# Mutating an antibody Fv against the pyocin activator protein PrtN

The starting design was an antibody Fv modelled with its heavy chain across a largely helical face of PrtN, the pyocin activator protein of Gammaproteobacteria, and its light chain along the target's C-terminal tail.

Target sequence: MLARDLLYRYGPLLGQDELWRALGYMSLDGLRQAQARGTVPVHVFSLEKRRGKFALSRDVAHWLASQFLAPDQAVPT

Starting design: VH: QVQLQQSGAELARPGASVKLSCKASGYSFFNPVIQWLKQRPGQGLEWIGAILLVLDLTKFTQKFKDKATLTADKSSTTAYMQLSSLASEDSAVYYCARLLLPGQTLAYWGQGTTLTVSS VL: QAVVTQESALTTSPGETVTLTCRSSTGAITTSNYVNWVQEKPDHLFTGLIGGTSNRLPGVPARFSGSLIGDKAALIITGAQTEDEAIYFCALSSGAYSVFGGGTKLTVL

Backbone model:
Amino acid sequence: MLARDLLYRYGPLLGQDELWRALGYMSLDGLRQAQARGTVPVHVFSLEKRRGKFALSRDVAHWLASQFLAPDQAVPT
Amino acid sequence: QVQLQQSGAELARPGASVKLSCKASGYSFFNPVIQWLKQRPGQGLEWIGAILLVLDLTKFTQKFKDKATLTADKSSTTAYMQLSSLASEDSAVYYCARLLLPGQTLAYWGQGTTLTVSS
Amino acid sequence: QAVVTQESALTTSPGETVTLTCRSSTGAITTSNYVNWVQEKPDHLFTGLIGGTSNRLPGVPARFSGSLIGDKAALIITGAQTEDEAIYFCALSSGAYSVFGGGTKLTVL
């Protein structure tokens, strides 16, 4: 159900400016640096005849949900 | 540049409802966690709740879970907070702020909406 | 329930270094916590300064820095300016939830 609305609105892939914004980086360079360090939280890949890097919309959505639903202990334990 | 534009001041009677808006620009609707905060005169900021707009996931403090409803219009990149059963203690300035989930950073703030509840 | 405590007020002079602190009732603030510092200027103007405890946000003057000092988070203003007179809030965030301190009113005379 959830993924259906995402797919309709954003398609199966996020790329270019949409990808780094969707992942919460402050710039494209921020995404590039995270890729170089191996710290991007989802699989990022290239497509033939398409410029730039891509990720699956559902993978990004799943990661965002996991971060959002993390335990409510905002303070030191 | 990301901006959050909030709706204008509201005047309401006790028992009524009000719907406040927070329109975002310059960011992906995909990662727009919007937090809502309350500031009464002379007091600090009180966390009400948050919405992850892309998935319509919401969280609230226990105090606000029956007072506030968070929704979104994805086509206009607008988040909404409805406050119900208004009382004098609901008079405050209400802010929306964007939370970036990597590093959980409160980077961008709306200008606030003043709600006055009076008989 | 955590209570985040800040100095209620501090006074400094232009050019001086001032440190604002943020303490949690539930324990020491560590590198495992996410601390935000936010400035409120007159007419309810809120501006994010520091996220992730020490990361200065874009457009924020270099005189603002964030760190941990002992068990507390700190906002350090090196060479305070008169326009830095404002209320400063710290917030501890986890997931989508944030706990705000009461704010520190900084006066620059």
């Amino acid at each position: 159900m959830l993924a259906r609305d995402l797919l309709y609105r954003y398609g199966p892939l996020l790329g270019q400016d949409e990808l780094w914004r969707a992942l919460g980086y402050m710039s494209l360079d921020g995404l590039r640096q995270a890729q170089a360090r191996g710290t991007v939280p989802v699989h990022v890949f290239s497509l033939e005849k398409r410029r730039g890097k891509f990720a699956l919309s559902r993978d990004v959505a799943h990661w965002l949900a996991s971060q959002f639903l993390a335990p409510d202990q905002a303070v030191p334990t | 540049q990301v901006q959050l534009q909030q709706s204008g001041a509201e005047l309401a009677r006790p028992g009524a409802s009000v719907k406040l808006s927070c329109k975002a620009s310059g960011y992906s609707f995909f990662n727009p966690v919007i937090q809502w905060l309350k500031q009464r005169p002379g007091q600090g900021l009180e966390w009400i709740g948050a919405i992850l707009l892309v998935l319509d996931l919401t969280k609230f403090t226990q105090k606000f879970k029956d007072k506030a409803t968070l929704t979104a219009d994805k086509s206009s990149t607008t988040a909404y907070m409805q406050l119900s059963s208004l009382a004098s203690e609901d008079s405050a300035v209400y802010y929306c702020a964007r939370l970036l989930l990597p590093g959980q950073t409160l980077a961008y703030w709306g200008q606030g909406t003043t709600l006055t509840v009076s008989s | 329930q955590a209570v985040v405590t800040q100095e209620s007020a501090l006074t400094t002079s232009p050019g001086e270094t001032v440190t604002l602190t943020c303490r949690s009732s539930t324990g020491a603030i560590t590198t495992s916590n996410y601390v935000n510092w936010v400035q409120e200027k007159p007419d309810h103007l809120f501006t994010g300064l520091i996220g992730g405890t020490s990361n200065r946000l874009p457009g924020v003057p270099a005189r603002f820095s964030g760190s941990l000092i002992g068990d507390k988070a700190a906002l350090i203003i090196t060479g305070a300016q008169t326009e830095d007179e404002a209320i400063y809030f710290c917030a501890l965030s986890s997931g989508a939830y944030s706990v705000f301190g009461g704010g520190t009113k900084l006066t620059v005379l």

All structures and binding outcomes here were computed, and none was tested by experiment. Antibody residues carry the prefix H: or L: and are numbered sequentially along each chain; target residues have no prefix.

In CDR-H1, H:Phe30 lay among Leu6, Tyr10, Leu14, Val60 and Leu64. CDR-H2 covered Leu64, Ala65, Phe68 and Leu69, with H:Lys59 forming a salt bridge to Asp72. CDR-H3 reached from Trp63 and Gln67 to the loop at Gly24 and Met26, while CDR-L1 and CDR-L3 followed the tail from Asp72 to Pro76. Each mutant was made from, and compared with, the best design so far, called the parent sequence.

## H:A50S

H:Ala50, in CDR-H2, rested against Phe68. In the prediction, the change to serine seemed to help, and the mutant became the parent sequence. Serine kept the Phe68 contact, and L:Leu92 picked up Ala74. The small hydroxyl may have adjusted how the chains sat, but no new hydrogen bond to the target explained the gain.

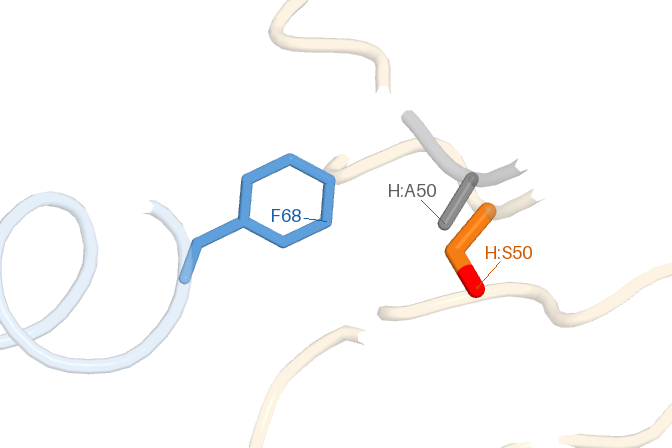
H:A50S beside Phe68, with the old side chain in gray, the new one in orange and the target in blue. Each close-up shows one of several predicted models, with close polar atoms joined by dashes; only those that persist from model to model count as bonds in the text.

## H:S50E

The new H:Ser50, still against Phe68, was next changed to glutamate. Predicted binding was greatly weakened relative to the parent sequence, so serine stayed. The mutant could not be placed on the target with confidence. Most likely a long, charged side chain could not be buried beside an aromatic ring where alanine and serine had both fitted.

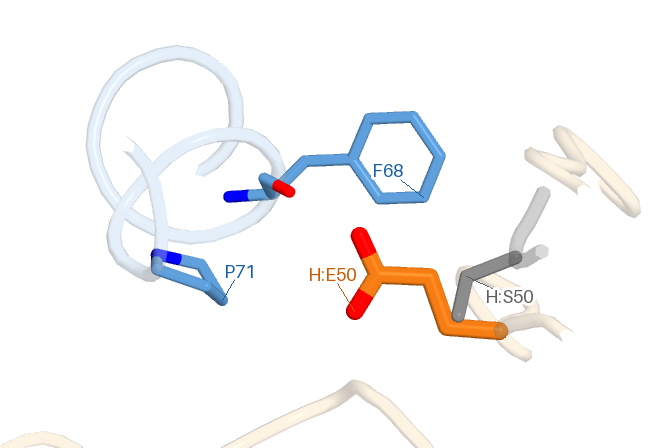
H:S50E with target residues Phe68 and Pro71.

## H:F30P

Proline replaced H:Phe30 of CDR-H1, which in the parent sequence touched Tyr10, Glu18 and Ala22. This mutant was predicted to bind about as strongly as its parent and was not retained. Proline lay against Tyr10, Arg21 and Ala22, suggesting that a compact nonpolar ring could cover enough of this patch to stand in for the aromatic one.

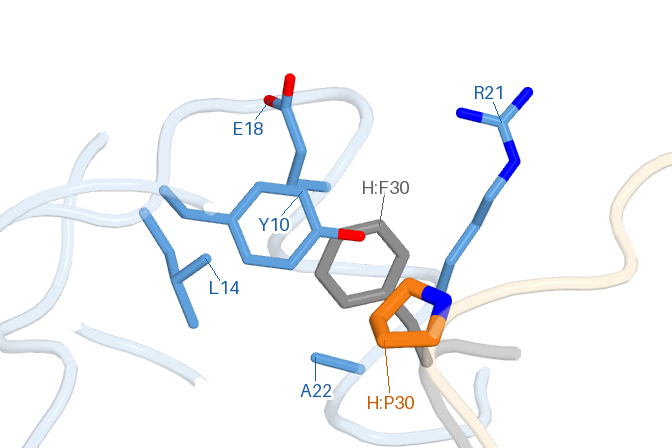
H:F30P among Tyr10, Leu14, Glu18, Arg21 and Ala22.

## H:L100N

H:Leu100, in CDR-H3, leaned on Met26 and was changed to asparagine. Versus the parent sequence, H:L100N was expected to bind about equally well, and leucine remained. Asparagine left Met26 for Gly24, hydrogen bonding to its backbone. The polar interaction apparently made up for the lost hydrophobic one, with nothing to spare.

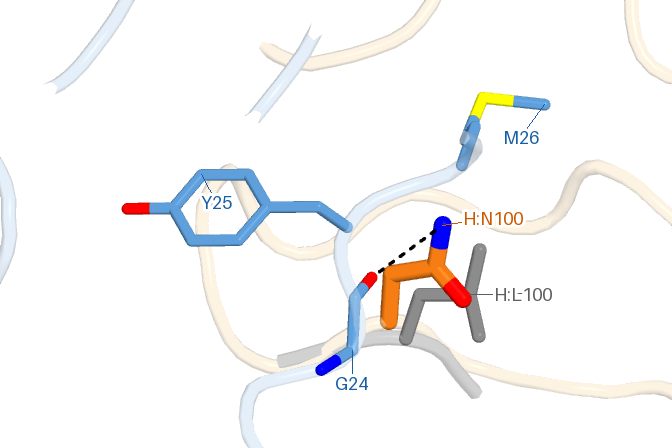
H:L100N beside Gly24, Tyr25 and Met26.

## L:V99T

In CDR-L3, L:Val99 touched Val75 of the tail and was replaced by the similarly shaped but more polar threonine. The change seemed to do nothing to predicted binding and was set aside. Threonine made no lasting contact, and Val75 also slipped away from L:Ala2 and L:Leu92, the latter leaving Ala74 as well for Pro76. New contacts from H:Phe30 to Leu14 and from H:Lys59 to the Leu69 backbone may have compensated.

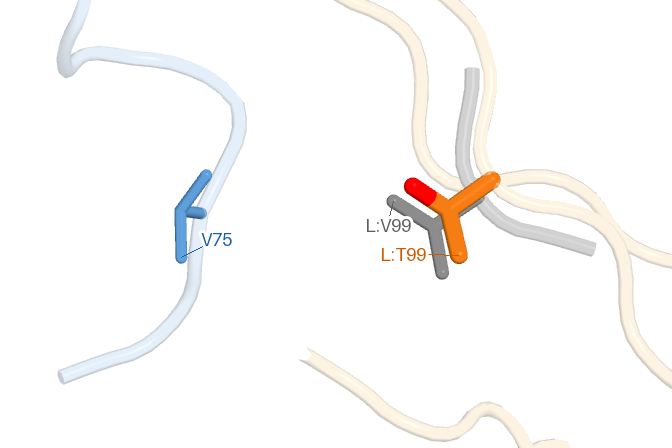
L:V99T next to Val75.

## L:P58D/L92W

This mutant put aspartate at L:Pro58 in CDR-L2, which touched Met26, and tryptophan at L:Leu92 in CDR-L3, which touched Ala74 and Val75. Computed binding was weakened relative to the parent sequence, and both mutations were dropped. Neither new residue held a steady contact, and L:Ala2, L:Ser24 and L:Thr26 lost packing against Val75 or Pro76. A charge beside methionine or excess bulk beside the tail could have been responsible, but the two were not tested separately.

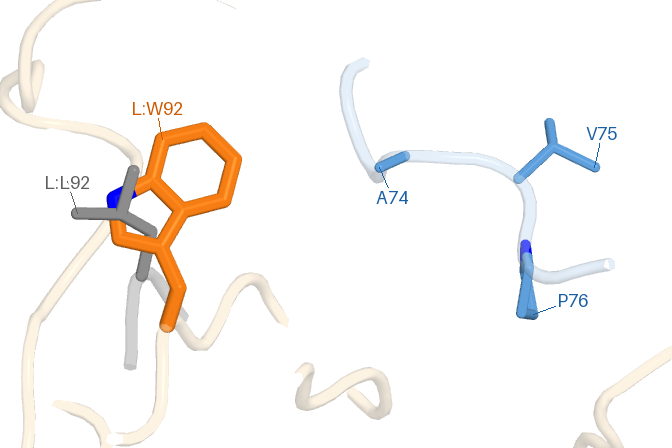
L:L92W with Ala74, Val75 and Pro76.

## H:P102N

Asparagine replaced H:Pro102 of CDR-H3, which nestled against Leu23, Gly24, Tyr25 and Trp63. The mutant was modelled as binding about as strongly as the parent sequence, which stood. Asparagine kept most of that packing and hydrogen bonded to Tyr25 and the Leu23 backbone. Elsewhere, H:Ser28 and H:Phe30 gained contacts, while H:Leu101 lost Trp63 and L:Val99 lost Val75. Those losses, and the cost of stripping water from an amide, perhaps cancelled the gains.

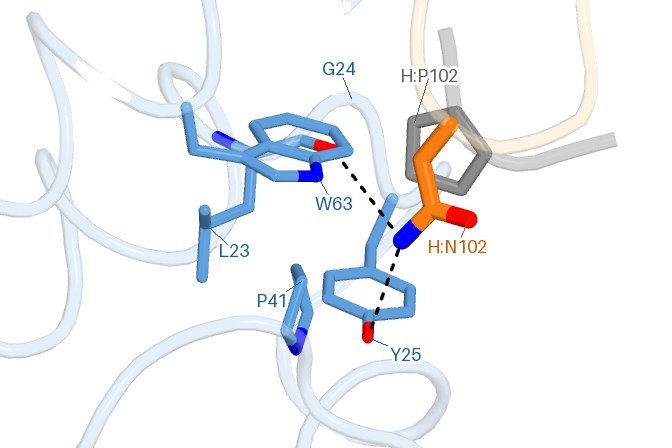
H:P102N among Leu23, Gly24, Tyr25 and Trp63.

## L:V99I

L:Val99, the CDR-L3 neighbour of Val75, was lengthened to isoleucine. Versus the parent sequence, this mutant bound about equally well in the model, so valine was kept. Isoleucine only grazed Val75, L:Leu92 shifted from Val75 to Pro76, and H:Phe30 gained Leu14. Together with the threonine result, this suggested that little depended on this particular contact.

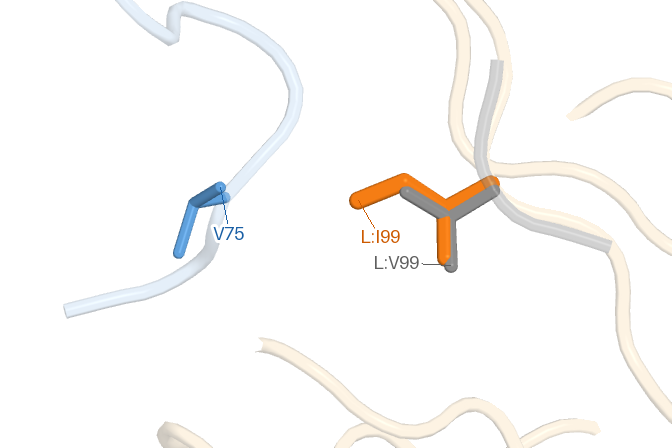
L:V99I next to Val75.

## H:L100H

H:Leu100, against Met26, was this time changed to histidine. The mutation seemed to make no difference to predicted binding and was not carried forward. Histidine touched both Gly24 and Met26 and hydrogen bonded to the Gly24 backbone. With leucine, asparagine and histidine all comparable, this CDR-H3 position was probably partly exposed, so that a hydrogen bond to the target merely replaced one to water.

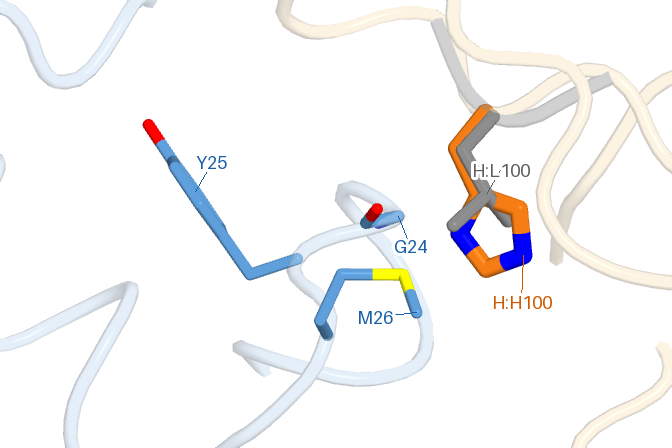
H:L100H beside Gly24, Tyr25 and Met26.

## H:V54L/L55F

Adjacent CDR-H2 residues were enlarged to leucine and phenylalanine. H:Val54 had only brushed Asp5, Leu6, Tyr10 and Leu64, while H:Leu55 lay on Leu2 and Ala65. Predicted binding was essentially unchanged relative to the parent sequence, and neither mutation was kept. Leucine settled on Leu6, and phenylalanine on Leu2, Ala61 and Leu64. This hydrophobic surface appeared to accept the extra bulk without rewarding it.

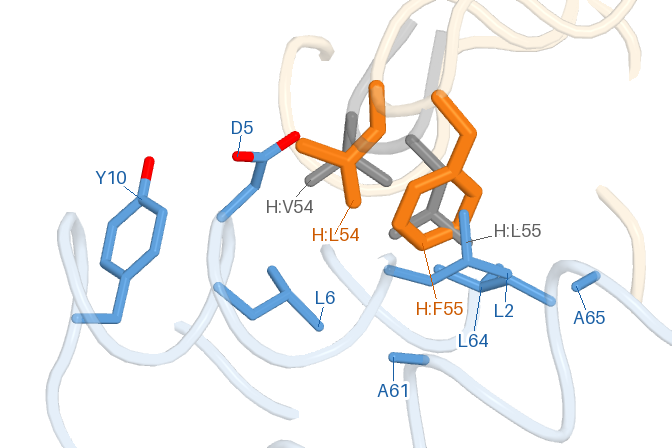
H:V54L/L55F with Leu2, Leu6, Tyr10, Ala61, Leu64 and Ala65.

## H:N31G/P102V

Glycine replaced H:Asn31 in CDR-H1, and valine replaced H:Pro102 in CDR-H3. The asparagine had touched Ala22, Leu23 and Gly24 and hydrogen bonded to the Leu23 backbone; the proline had touched Leu23, Gly24, Tyr25 and Trp63. This mutant was predicted to bind more strongly than the parent sequence and took its place.

Glycine made no persistent contact, whereas valine lay against Leu23, Tyr25 and Trp63 and formed a main-chain hydrogen bond with the Leu23 backbone. Unlike proline, valine has a backbone NH to donate, and removing the asparagine side chain may have freed Leu23 to accept it. Neither mutation was made alone, so the gain belonged to the pair.

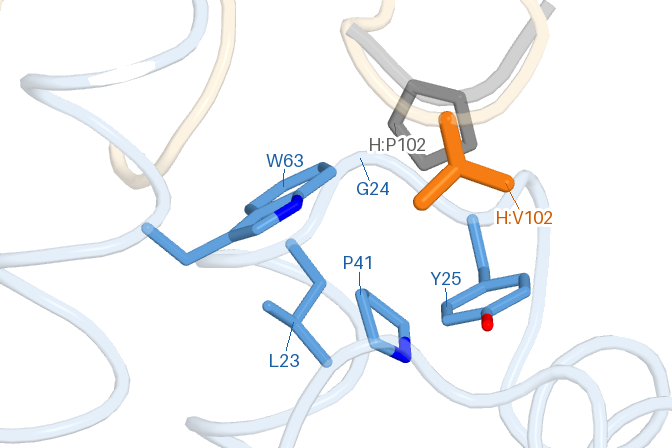
H:P102V among Leu23, Gly24, Tyr25 and Trp63.

## L:N33H

L:Asn33, in CDR-L1, sat against Pro76 and was changed to histidine. Versus the parent sequence, L:N33H was predicted to bind worse, and it was discarded. Histidine found no stable contact and L:Thr26 lost Val75, although H:Val54 gained Leu6. The larger ring probably did not fit where the tail crossed this loop.

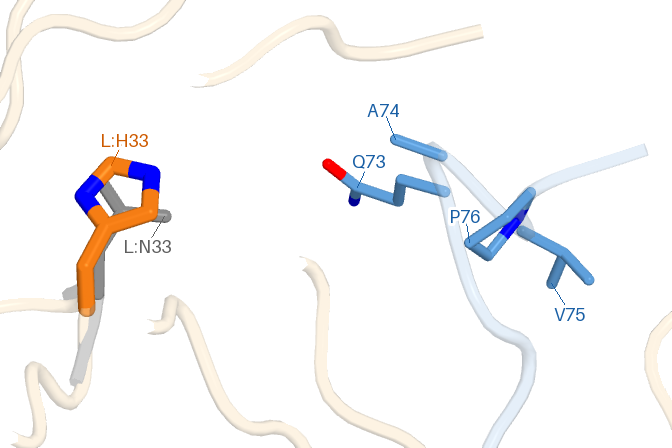
L:N33H alongside Gln73, Ala74, Val75 and Pro76.

## L:G95N

Asparagine replaced L:Gly95 of CDR-L3, which made only glancing contact with Gln67. Computed binding was severely weakened relative to the parent sequence, so glycine stayed. Asparagine itself merely skimmed Gln67 and Phe68. H:Phe30 gained some packing, but H:Leu101 lost Gln67, L:Thr26 lost Val75, and the hydrogen bond between H:Val102 and Leu23 disappeared. Glycine may have allowed a turn or a close approach that asparagine could not, with effects spreading across both chains.

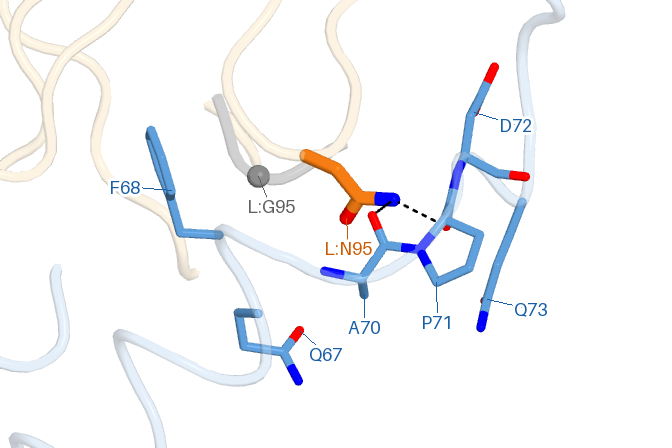
L:G95N near Gln67, Phe68 and the stretch from Ala70 to Gln73.

## H:L101M

H:Leu101, in CDR-H3, lay on Trp63, Leu64 and Gln67 and was changed to methionine. The change seemed to help predicted binding, and this mutant became the parent sequence. Methionine kept those partners and also reached Phe68, while H:Ser28 gained a hydrogen bond to Glu18 and H:Phe30 added Leu14 and Val60. The longer, unbranched side chain probably followed the helix surface better, bridging its aromatic rings.

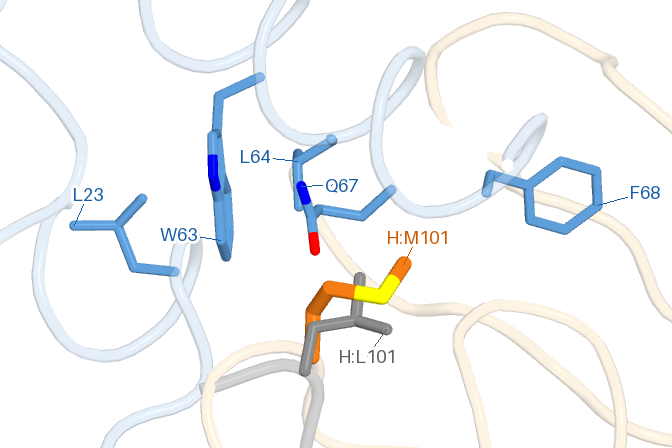
H:L101M with Leu23, Trp63, Leu64, Gln67 and Phe68.

## L:T26W

Tryptophan replaced L:Thr26 of CDR-L1, which touched Val75 and hydrogen bonded to the Pro76 backbone. This mutant was expected to bind more weakly than the parent sequence and was dropped. The indole spread over Ala74, Val75 and Pro76, but the hydrogen bond was gone. L:Ala2 also lost Val75, H:Ser28 lost Glu18, and the framework residue H:Lys74 exchanged packing on Arg9 for a salt bridge to Asp5. Broader coverage seemed a poor substitute for a well-placed hydroxyl.

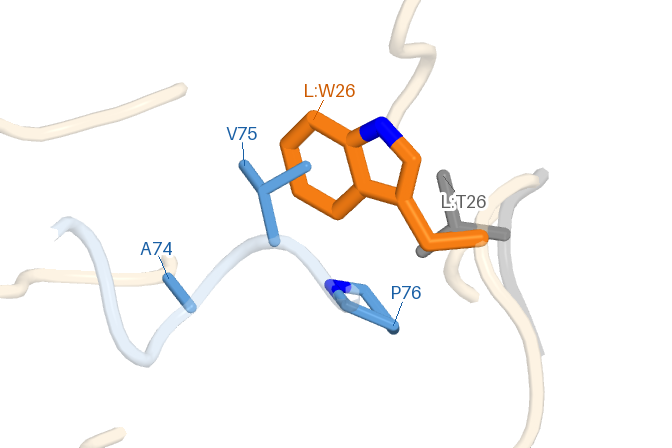
L:T26W beside Ala74, Val75 and Pro76.

## H:L55T

H:Leu55 of CDR-H2, now resting on Leu2 and Ala61, was shortened to threonine. Versus the parent sequence, the mutant was predicted to bind about equally well, and leucine was retained. Threonine scarcely reached Met1, Leu2 and Ala65. However, H:Leu52 gained Ala65, H:Val54 moved from Tyr10 to Leu6, and H:Lys74 traded packing on Arg9 for a backbone hydrogen bond. These adjustments may have absorbed the loss.

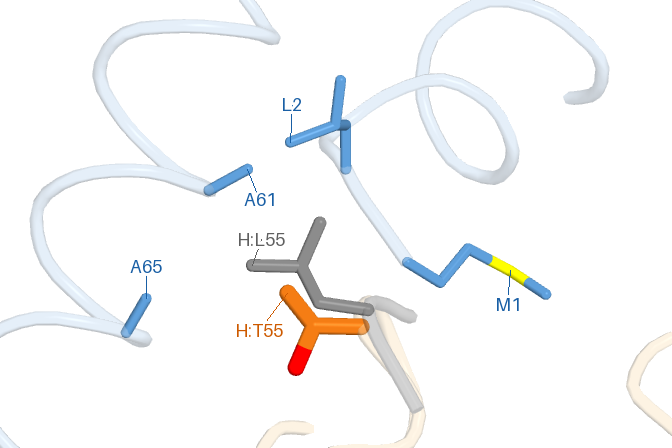
H:L55T with Met1, Leu2, Ala61 and Ala65.

## The final design: H:N31G/A50S/L101M/P102V

The best design carried these four heavy-chain mutations and the original light chain. Its interface was modelled with confidence, and it was predicted to bind far better than the starting design.

Final design: VH: QVQLQQSGAELARPGASVKLSCKASGYSFFGPVIQWLKQRPGQGLEWIGSILLVLDLTKFTQKFKDKATLTADKSSTTAYMQLSSLASEDSAVYYCARLLMVGQTLAYWGQGTTLTVSS VL: QAVVTQESALTTSPGETVTLTCRSSTGAITTSNYVNWVQEKPDHLFTGLIGGTSNRLPGVPARFSGSLIGDKAALIITGAQTEDEAIYFCALSSGAYSVFGGGTKLTVL

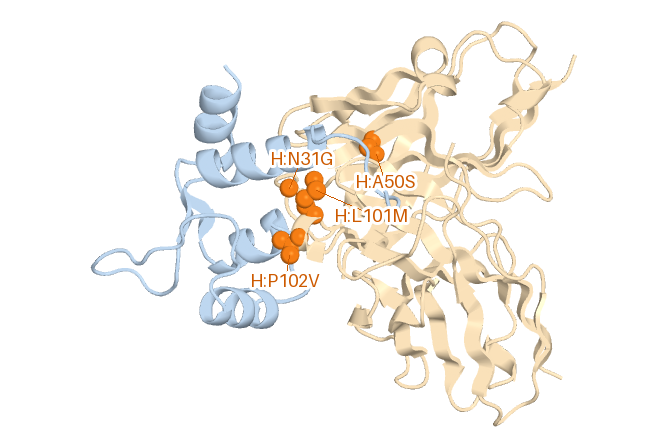
The whole final complex, with the target in pale blue, the antibody in pale orange and the side chains that differ from the start as orange spheres.

## What the predictions favored against PrtN

The modelled interface centred on the hydrophobic helix face bearing Trp63, Leu64 and Phe68, covered by H:Val33, H:Leu52, H:Leu57 and H:Met101, with H:Lys59 pairing with Asp72 alongside. Of these, only H:101 was varied, and there the predictions favored methionine over leucine. Beside Phe68 they favored a small, neutral residue at H:50, serine above alanine, and strongly disfavored glutamate. Near Leu23 they favored glycine at H:31 together with valine at H:102, which combined nonpolar packing with a main-chain hydrogen bond.

In the light chain, the predictions favored keeping L:Gly95 and the compact polar residues L:Thr26 and L:Asn33, both of which hydrogen bonded to the tail's backbone in the final model. The larger replacements tried at these positions all weakened predicted binding, as did L:P58D/L92W. By contrast, H:30, H:54, H:55, H:100 and L:99 tolerated the substitutions tried without improving, so extra bulk or another hydrogen bond was not enough in itself. Overall, the predictions favored close nonpolar packing on the helix, no acid at H:50 beside Phe68, and an uncrowded path for the tail.